Side-chain changes in an antibody Fv against a Bifidobacterium dentium helix-turn-helix protein

The target was a helix-turn-helix domain-containing protein from Bifidobacterium dentium: MEFLNKVPNRLITARELSAITGIAAGTLGNWRSTGRGPAFMKIGGGVFYDPSDVREFFLSVPKIRATWEGR

The starting Fv was: VH: QVQLKQSGPGLVQPGGSLSITCTVSGFSLTSYGVHWVRQSPGKGLEWLGVIWGDGDTNYNTPFTSRLSINKDNSKSQVFFKMNSLQSNDTAIYYCARPYYKNSYNLDYWGQGTLVTVSA VL: DIQMTQSPVILSVSPGERVSFSCRASQSIELRLHWYQQRTNGSPRLLIKYATTLLSGIPSRFSGSGSGTDFTLSINSVESEDIADYYCQQTYDLTSTFGAGTKLELK

Predicted starting complex, target first:
């Protein structure tokens, strides 16, 4: 995943993560509410991601060839 | 201090059912998936399935018709049930926690449960 | 399913020797390859994640390399505690698969 090379070695805002990954900010927010995305932190009322959580999450997502194949 | 402890060994007659309880400590079942893997002389290590933090499940295709994984988050227990066992289902069955919440690489393993399917 | 082929079946070495384990995937799995150690009567132990990253607590004599289809686990100076079976695992697709393993034994 080439976009992971663009993850900076610092805390990442939700806006930055959306820009890096191409995933809509609203989708990232839904993932935070449902517990389905990268782990995150609330700092001073803002949402931040640790680069290690971002990398681990996206490296963990399997590739799907077809939905009928396994789910 | 992450631990997964499995219920003891089982002897199952052909056509019978297998039930294993995996009791976890040191992490929340709402945060991490719990995977099941078996190990047999014939097929080695085989991934069987997973129950995720939200209760969703994913099963390896050959087992979809006879495997059921459930859990009780408040008791920190995962329940593995497989039906219609035959002799080639003789194996050591493991529950395991992934390295990361949604991952498939398995960081912590239970001690294993030997299951023998006798004629 | 993605087939994982490990070779050789058995490695026999003397203490202090360098040893390498081979794992080959039937298609590219990028870096989604993990190595496990299993001692007699033990559960598998995750050694290396994503081809090259050692887990915390794993001795530095272990290393991993490779990408795509060909992967190698190496021990640069074998110790008696390293006697075990070693397995690779792919996590590229929804159905994770393991290699058949390589047994490490002392001469």
């Amino acid at each position: 995943m080439e976009f992971l090379n663009k993850v900076p070695n610092r805390l990442i805002t939700a806006r930055e993560l959306s820009a890096i990954t191409g995933i809509a900010a609203g989708t990232l927010g839904n993932w935070r509410s449902t517990g389905r995305g990268p782990a995150f932190m609330k700092i001073g009322g803002g949402v931040f991601y640790d680069p290690s959580d971002v990398r681990e999450f996206f490296l963990s997502v399997p590739k799907i060839r077809a939905t009928w194949e396994g789910r | 201090q992450v631990q997964l402890k499995q219920s003891g060994p089982g002897l199952v007659q052909p056509g019978g059912s297998l039930s294993i309880t995996c009791t976890v400590s040191g992490f929340s079942l709402t945060s991490y998936g719990v995977h099941w893997v078996r190990q047999s002389p014939g097929k080695g290590l085989e991934w069987l399935g997973v129950i995720w933090g939200d209760g969703d499940t994913n099963y390896n295709t050959p087992f979809t018709s006879r495997l059921s994984i459930n859990k009780d988050n408040s008791k920190s227990q995962v329940f593995f049930k497989m039906n219609s066992l035959q002799s080639n289902d003789t194996a050591i069955y493991y529950c395991a926690r992934p390295y990361y919440k949604n991952s498939y690489n398995l960081d912590y393993w239970g001690q294993g449960t030997l299951v023998t399917v006798s004629a | 399913d993605i087939q994982m082929t490990q070779s050789p079946v058995i490695l026999s070495v003397s203490p202090g020797e360098r040893v390498s384990f081979s794992c080959r995937a039937s298609q590219s799995i990028e870096l989604r390859l993990h190595w496990y150690q299993q001692r007699t009567n033990g559960s598998p132990r995750l050694l290396i994640k994503y081809a090259t990253t050692l887990l915390s607590g794993i001795p530095s004599r272990f290393s991993g390399s490779g990408s795509g289809t060909d992967f190698t686990l190496s021990i640069n100076s074998v110790e008696s505690e390293d006697i075990a079976d070693y397995y690779c695992q792919q996590t590229y697709d929804l159905t994770s698969t393991f290699g058949a393993g390589t047994k490490l034994e002392l001469k």

The site comprised a target loop from Gly35 to Ala39, a helical stretch from Asp53 to Ser60, and the tail from Val61 onward. VH CDR3 lay against the loop and helix, while VL met the helix and tail. Numbering is sequential along each chain; antibody residues are tagged VH or VL, and untagged residues are the target's. All structures and binding outcomes here were computed, not measured. Each mutant was built on and compared with the baseline, meaning the best design up to that point.

The first mutant was VH Tyr100Asn. The tyrosine had hydrogen-bonded to Asp53 and the Ala39 backbone while packing against Asp53, Glu56 and Phe57. Predicted affinity trailed the baseline's. Asparagine only grazed Glu56, and VH Lys101 lost its bonds to the Gly35 and Gly37 backbone. New contacts appeared at Arg71 and Phe58, but apparently could not make up for a side chain too short to span helix and loop.

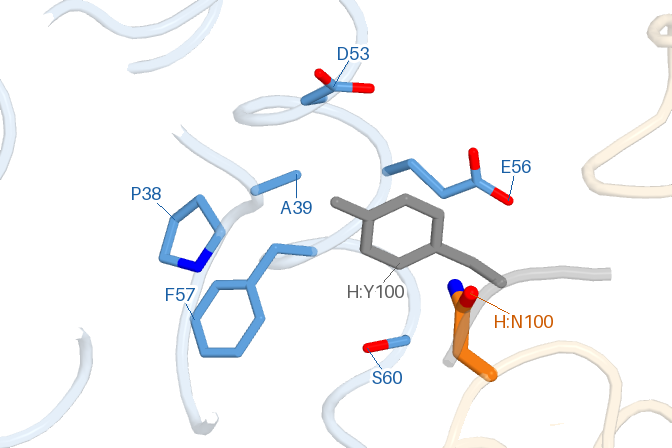
VH Tyr100Asn near Ala39, Asp53, Glu56 and Phe57, with the old side chain gray, the new one orange and target residues blue. Only one of the repeated predictions is pictured each time, with dashes for its possible hydrogen bonds; a bond that most other predictions lack is treated as absent in the text.

VH Tyr59Phe removed the hydroxyl from a CDR2 residue with no consistent target contact. The prediction came out about level with the baseline, and the change was not kept. Phenylalanine did not engage the target either, so the hydroxyl probably had little to contribute.

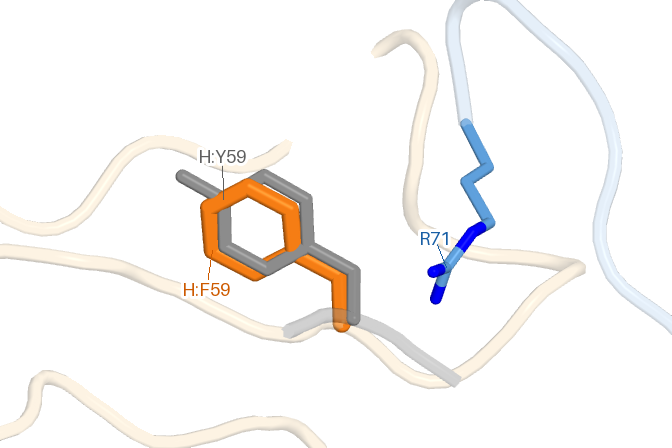
VH Tyr59Phe, shown with target Arg71.

VL Tyr50Gly deleted a CDR2 ring that had rested against Leu59. Incorporating it was predicted to reduce affinity sharply. The complex could no longer be modelled reliably, leaving no new contacts to read. Lost packing and a more flexible backbone were both plausible causes.

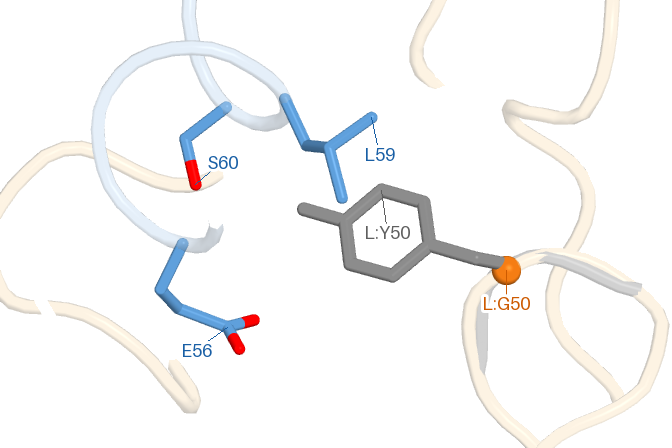
VL Tyr50Gly laid onto the earlier design's pose, beside target Glu56, Leu59 and Ser60.

VH Tyr99Phe altered a CDR3 residue that had packed against Glu56. Its computed affinity roughly equalled that of the baseline, which stayed in place. Phenylalanine made the same contact, suggesting that the ring did the work here without needing the hydroxyl.

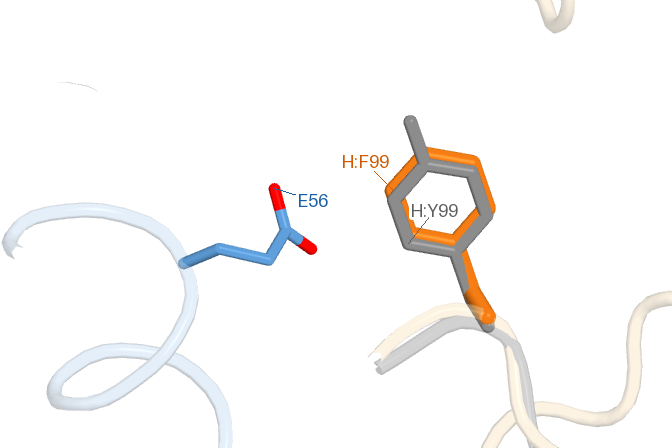
VH Tyr99Phe next to target Glu56.

VH Tyr100Trp put a larger aromatic in place of the tyrosine linking Ala39 to Asp53, Glu56 and Phe57. In the model, this was a regression from the baseline. Tryptophan only brushed Gly37, Phe57 and Ser60, and VH Lys101 lost its Gly37 bond, although VL Arg32 gained one to the Phe58 backbone. The indole probably could not sit where the phenol had.

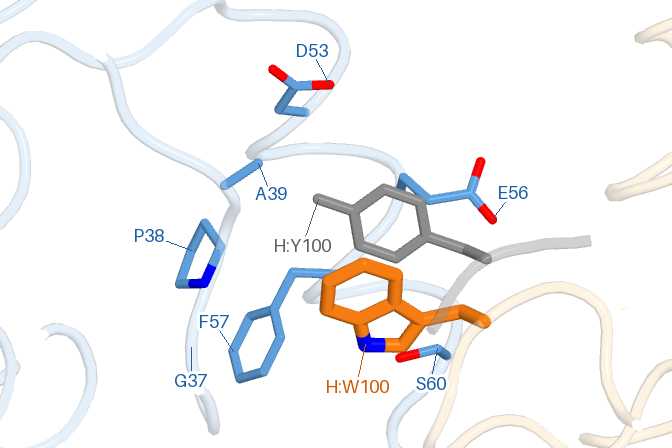
VH Tyr100Trp among target Gly37, Ala39, Asp53, Phe57 and Ser60.

VH Tyr100Phe took only the hydroxyl from that same tyrosine, the hydrogen-bond partner of Ala39 and Asp53. The change was predicted to lower affinity. The ring still packed against Glu56 and Phe57, but those hydrogen bonds were gone, as was the bond from VH Lys101 to Gly37. VL Arg32 again reached Phe58. The hydroxyl seemed to help tie CDR3 to the target loop.

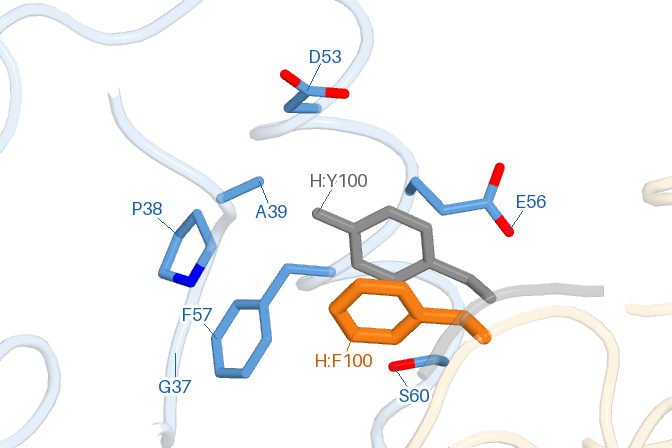
VH Tyr100Phe with target Gly37, Ala39, Asp53, Glu56 and Phe57.

VL Lys49His replaced a framework lysine that had formed a salt bridge with Glu56. Modelled affinity fell far short of the baseline's, and no trustworthy binding geometry emerged. Histidine is shorter and mostly uncharged at neutral pH, so it likely left the glutamate without a positive partner.

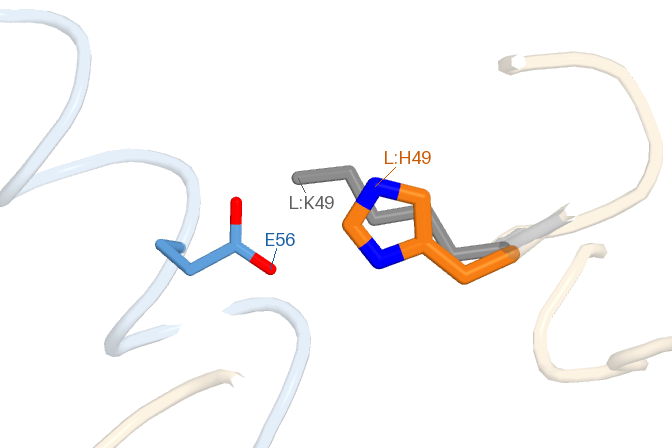
VL Lys49His laid onto the earlier design's pose, beside target Glu56.

VL Asp93Met changed a CDR3 residue that had made only glancing contact with Pro62, Lys63 and Arg65. The prediction was an improvement, and this mutant became the baseline. Methionine packed against Lys63 and Arg65, probably along their hydrocarbon stems. Backbone hydrogen bonds formed from VL Leu94 to Lys63 and from VH Tyr59 to Gly70, and VL Asp1 paired with Arg65. Lys63 lost its salt bridge to VL Glu30 but also its proximity to the like-charged VL Arg32. Overall, the tail appeared better seated.

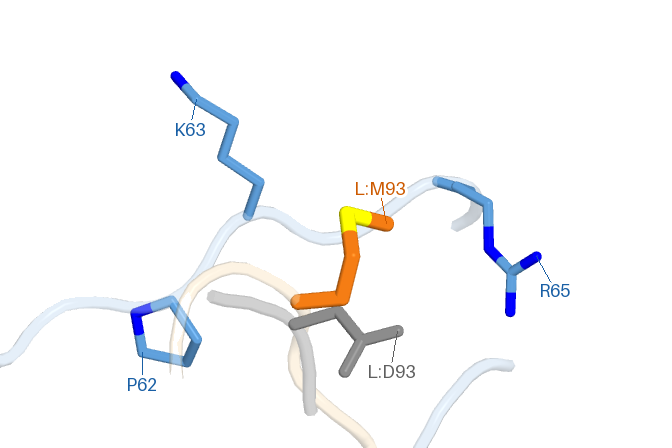
VL Asp93Met alongside target Pro62, Lys63 and Arg65.

VH Tyr100Phe was then made on this baseline, where the tyrosine still bonded to Ala39 and Asp53. Incorporating it reduced the expected affinity. Only the ring's packing against Glu56 and Phe57 survived. VH Lys101 lost its Gly37 bond, VH Asn102 let go of Phe57, and VL Arg32 again sat near Lys63. The new tail contacts evidently did not make the hydroxyl dispensable.

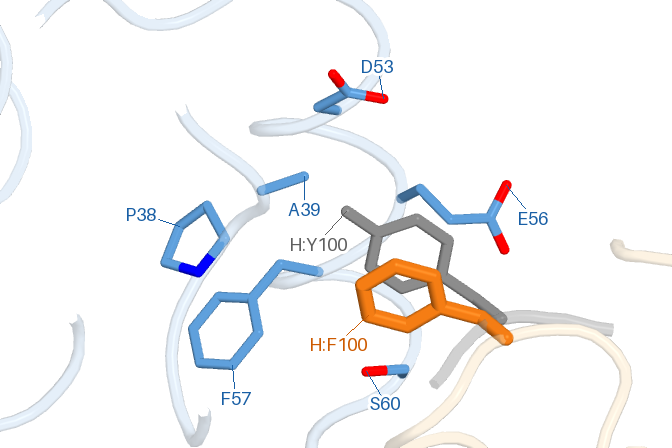
VH Tyr100Phe near target Ala39, Asp53, Glu56 and Phe57.

VH Tyr99Asn exchanged the ring lying against Glu56 for a small amide. Its predicted affinity was below the baseline's. Asparagine scarcely reached Glu56, and the hydrogen bonds from VH Tyr100 to Asp53 and from VH Asn102 to the Phe57 backbone disappeared. The ring may therefore have been bracing the rest of CDR3.

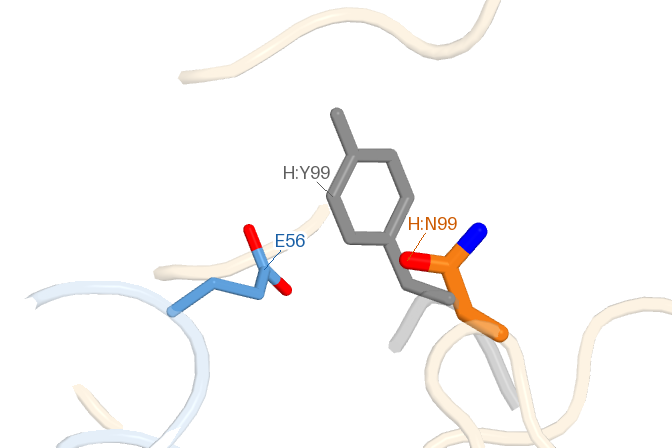
VH Tyr99Asn beside target Glu56.

VH Tyr99His put a smaller, more polar ring at that Glu56 contact. The computed result was a step back from the baseline. Histidine touched Glu56 only lightly, VH Tyr100 lost its Asp53 bond and VH Asn102 came off Phe57, though VL Thr95 gained a bond to Glu69. Since phenylalanine had been tolerated, the position seemed to need a ring larger or less polar than imidazole.

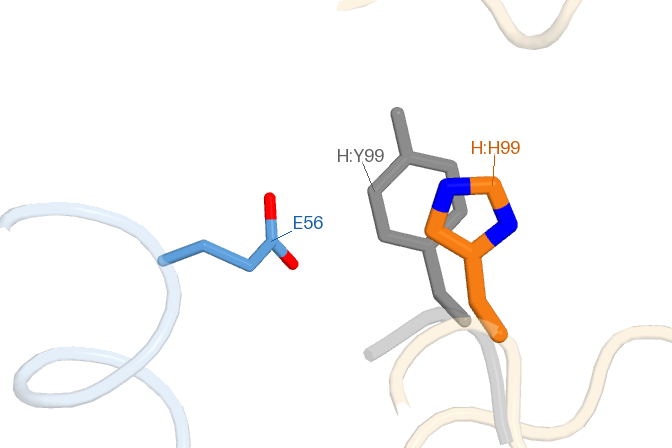
VH Tyr99His beside target Glu56.

VL Arg32Lys swapped one positive residue for another in CDR1, where arginine by then bonded to the backbone of Leu59 and Val61. The change was predicted to boost affinity and joined VL Met93 in the baseline. Lysine kept those bonds and also packed against Leu59. Exposed carbonyls at the end of a helix suit a positive donor, and the slimmer lysine probably fitted there more closely.

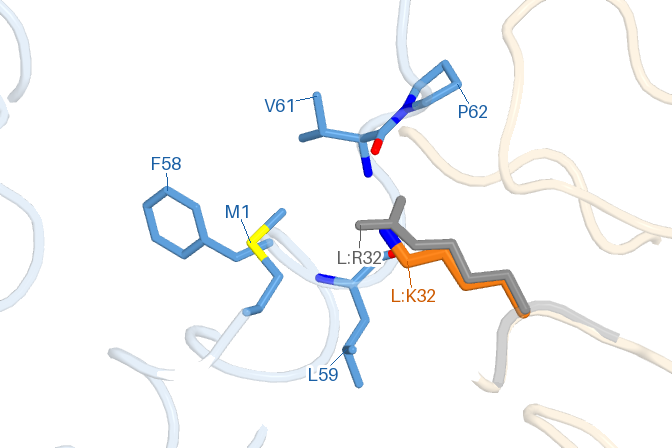
VL Arg32Lys with target Met1, Phe58, Leu59, Val61 and Pro62.

VL Met93Asp restored the original residue where methionine had been lying against Lys63 and Arg65. Computed affinity trailed the baseline's by a wide margin. Aspartate made a salt bridge to Arg65, but the packing went, along with the VH Tyr59 bond to Gly70, a VH Thr64 contact with Arg71 and the VH Asn102 bond to Phe57. An ion pair, perhaps exposed to water, seemed a poor trade for nonpolar contact that helped position the tail.

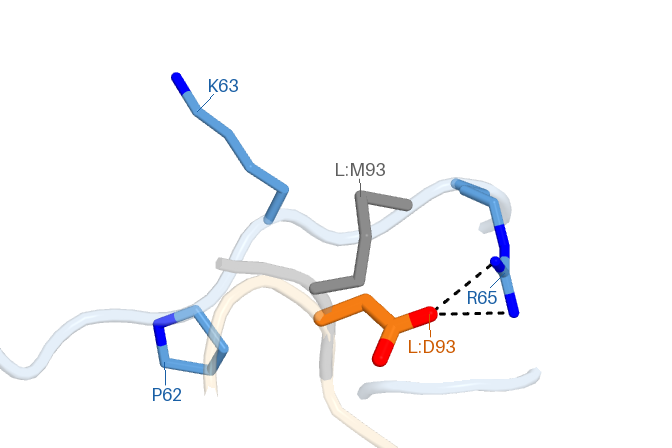
VL Met93Asp alongside target Pro62, Lys63 and Arg65.

VL Tyr50Gly came up again, with the tyrosine now hydrogen-bonding to Ser60 as well as resting on Leu59. The prediction was a large regression from the baseline. Once more the model found no dependable way to place the Fv. The same result on different baselines suggested that binding in this pose relied on a substantial side chain here.

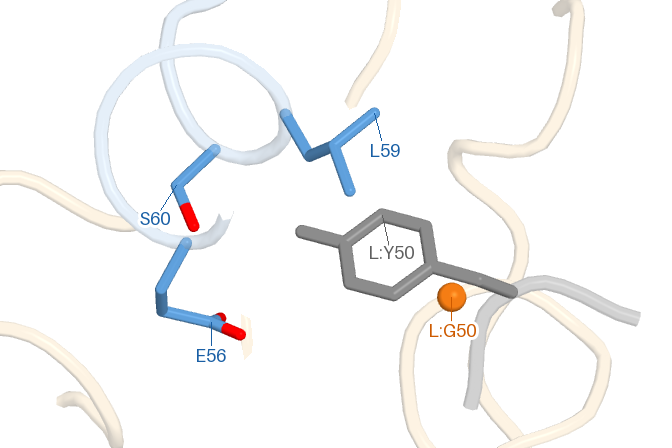
VL Tyr50Gly near target Glu56, Leu59 and Ser60.

VH Asn102His changed the CDR3 residue that had packed against Phe57 and bonded to its backbone. Incorporating it cut predicted affinity severely. Histidine only skimmed Gly35, Arg36 and Ser60, and although VH Ser103 gained contact with Ser60, VH Tyr100 lost its hold on Ala39 and Asp53. The rigid ring probably did not fit and dislodged that tyrosine.

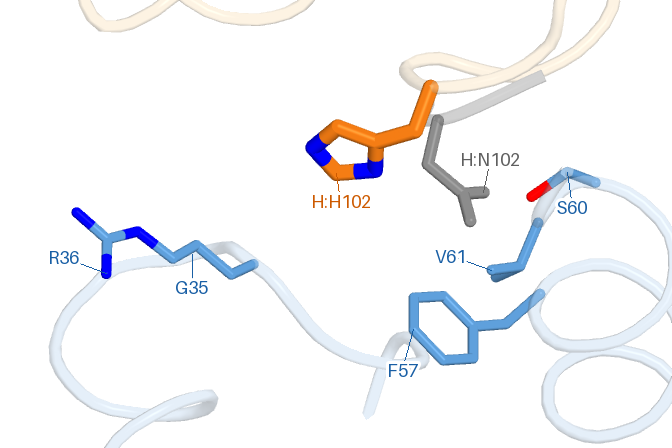
VH Asn102His among target Gly35, Arg36, Phe57 and Ser60.

VH Tyr59Leu replaced a residue whose backbone now bonded to that of Gly70. Expected affinity was about equal to the baseline's, and tyrosine was retained. Leucine preserved the bond, and VH Asn58 picked up contact with Gly70. A main-chain interaction would explain why the side chain mattered so little.

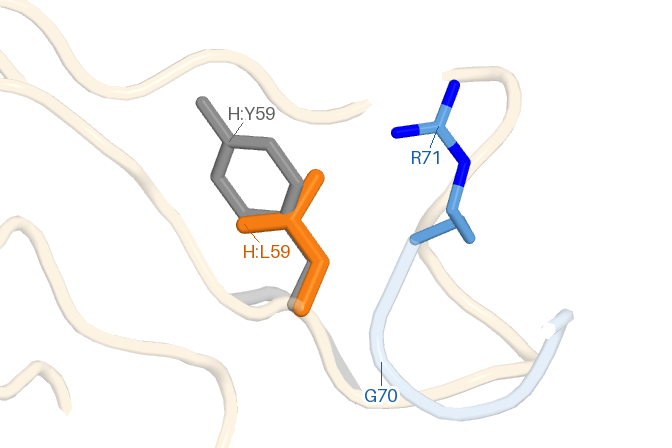
VH Tyr59Leu with target Gly70 and Arg71.

VH Asn102Glu put a longer, acidic side chain where asparagine had held Phe57. Modelled binding was weaker than the baseline's. Glutamate packed against Arg36 and Phe57 and bonded to the Gly37 backbone, but the Phe57 hydrogen bond was lost, as were those from VH Lys101 to Gly35 and from VL Tyr50 to Ser60. Taken with the histidine result, this pointed to a need for a compact hydrogen-bond donor.

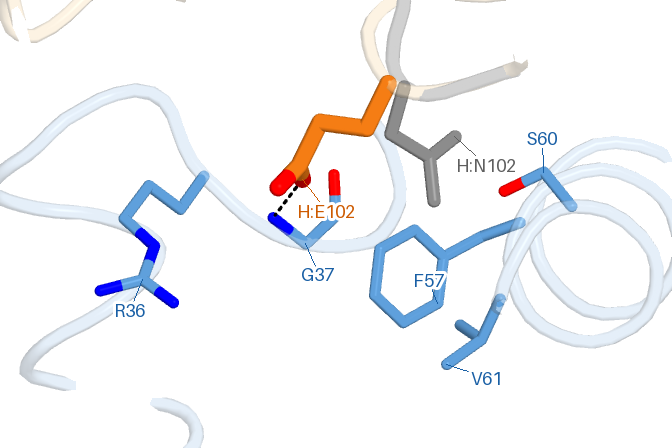
VH Asn102Glu among target Arg36, Gly37, Phe57 and Ser60.

VL Tyr50Trp enlarged the ring that had contacted Leu59 and bonded to Ser60. The change was predicted to raise affinity and was kept. Tryptophan traded the Ser60 bond for one to Glu56 and lay across Glu56, Leu59 and Ser60, while VH Lys101 added packing against Gly37. The indole likely helped by covering more of the helix while offering its NH to the carboxylate.

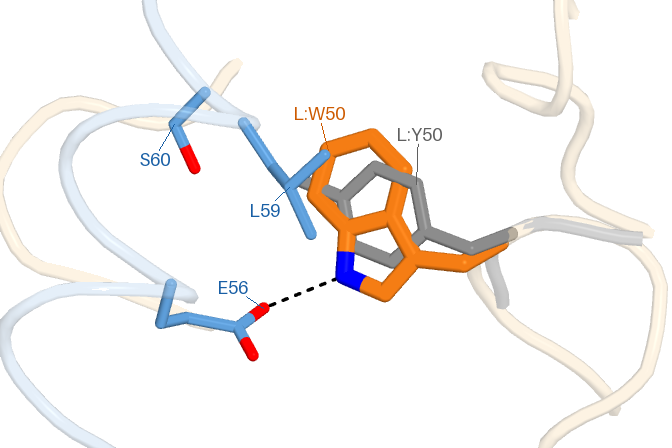
VL Tyr50Trp against target Glu56, Leu59 and Ser60.

The best design overall was VL Arg32Lys/Tyr50Trp/Asp93Met with VH unchanged. It had a confidently modelled interface and was predicted to bind far better than the starting Fv.

Its sequence was: VH: QVQLKQSGPGLVQPGGSLSITCTVSGFSLTSYGVHWVRQSPGKGLEWLGVIWGDGDTNYNTPFTSRLSINKDNSKSQVFFKMNSLQSNDTAIYYCARPYYKNSYNLDYWGQGTLVTVSA VL: DIQMTQSPVILSVSPGERVSFSCRASQSIELKLHWYQQRTNGSPRLLIKWATTLLSGIPSRFSGSGSGTDFTLSINSVESEDIADYYCQQTYMLTSTFGAGTKLELK

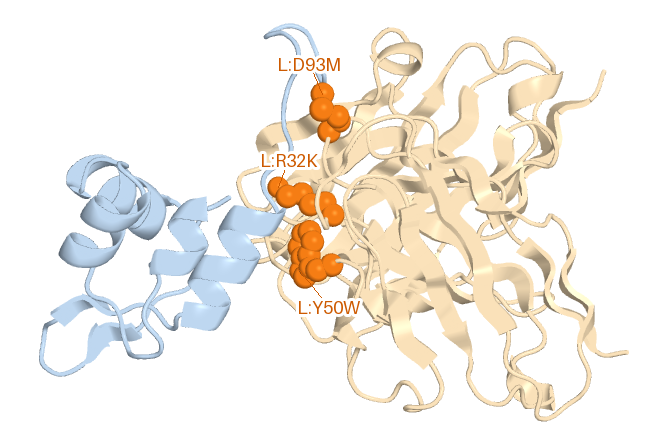
The whole final complex, with the target pale blue, the Fv pale orange and the side chains of VL Arg32Lys/Tyr50Trp/Asp93Met as orange spheres.

Where the target's loop met its helix, the predictions favored an exact fit from VH CDR3. That meant VH Tyr100, with its hydroxyl for Ala39 and Asp53, and the compact VH Asn102 against Phe57, supported by tyrosine or phenylalanine at VH 99. VH Lys101 on the loop backbone and VH Asp54 opposite Arg36 also made contacts, but were never varied. Along the helix, the preference was for a positive VL Lys49 facing Glu56, a broad aromatic at VL 50, with tryptophan the best tried, and lysine at VL 32 beside Leu59. On the tail, it was for a long nonpolar side chain at VL 93 against Lys63 and Arg65, flanked by backbone bonds from VL Tyr92 and VL Leu94. VH 59 tolerated both replacements tried.

The predictions argued most strongly against glycine at VL 50, histidine at VL 49 or VH 102, and aspartate at VL 93, however inviting the nearby positive charges looked. They also disfavored smaller polar residues at VH 99, glutamate at VH 102 and every substitute tried for VH Tyr100, even phenylalanine.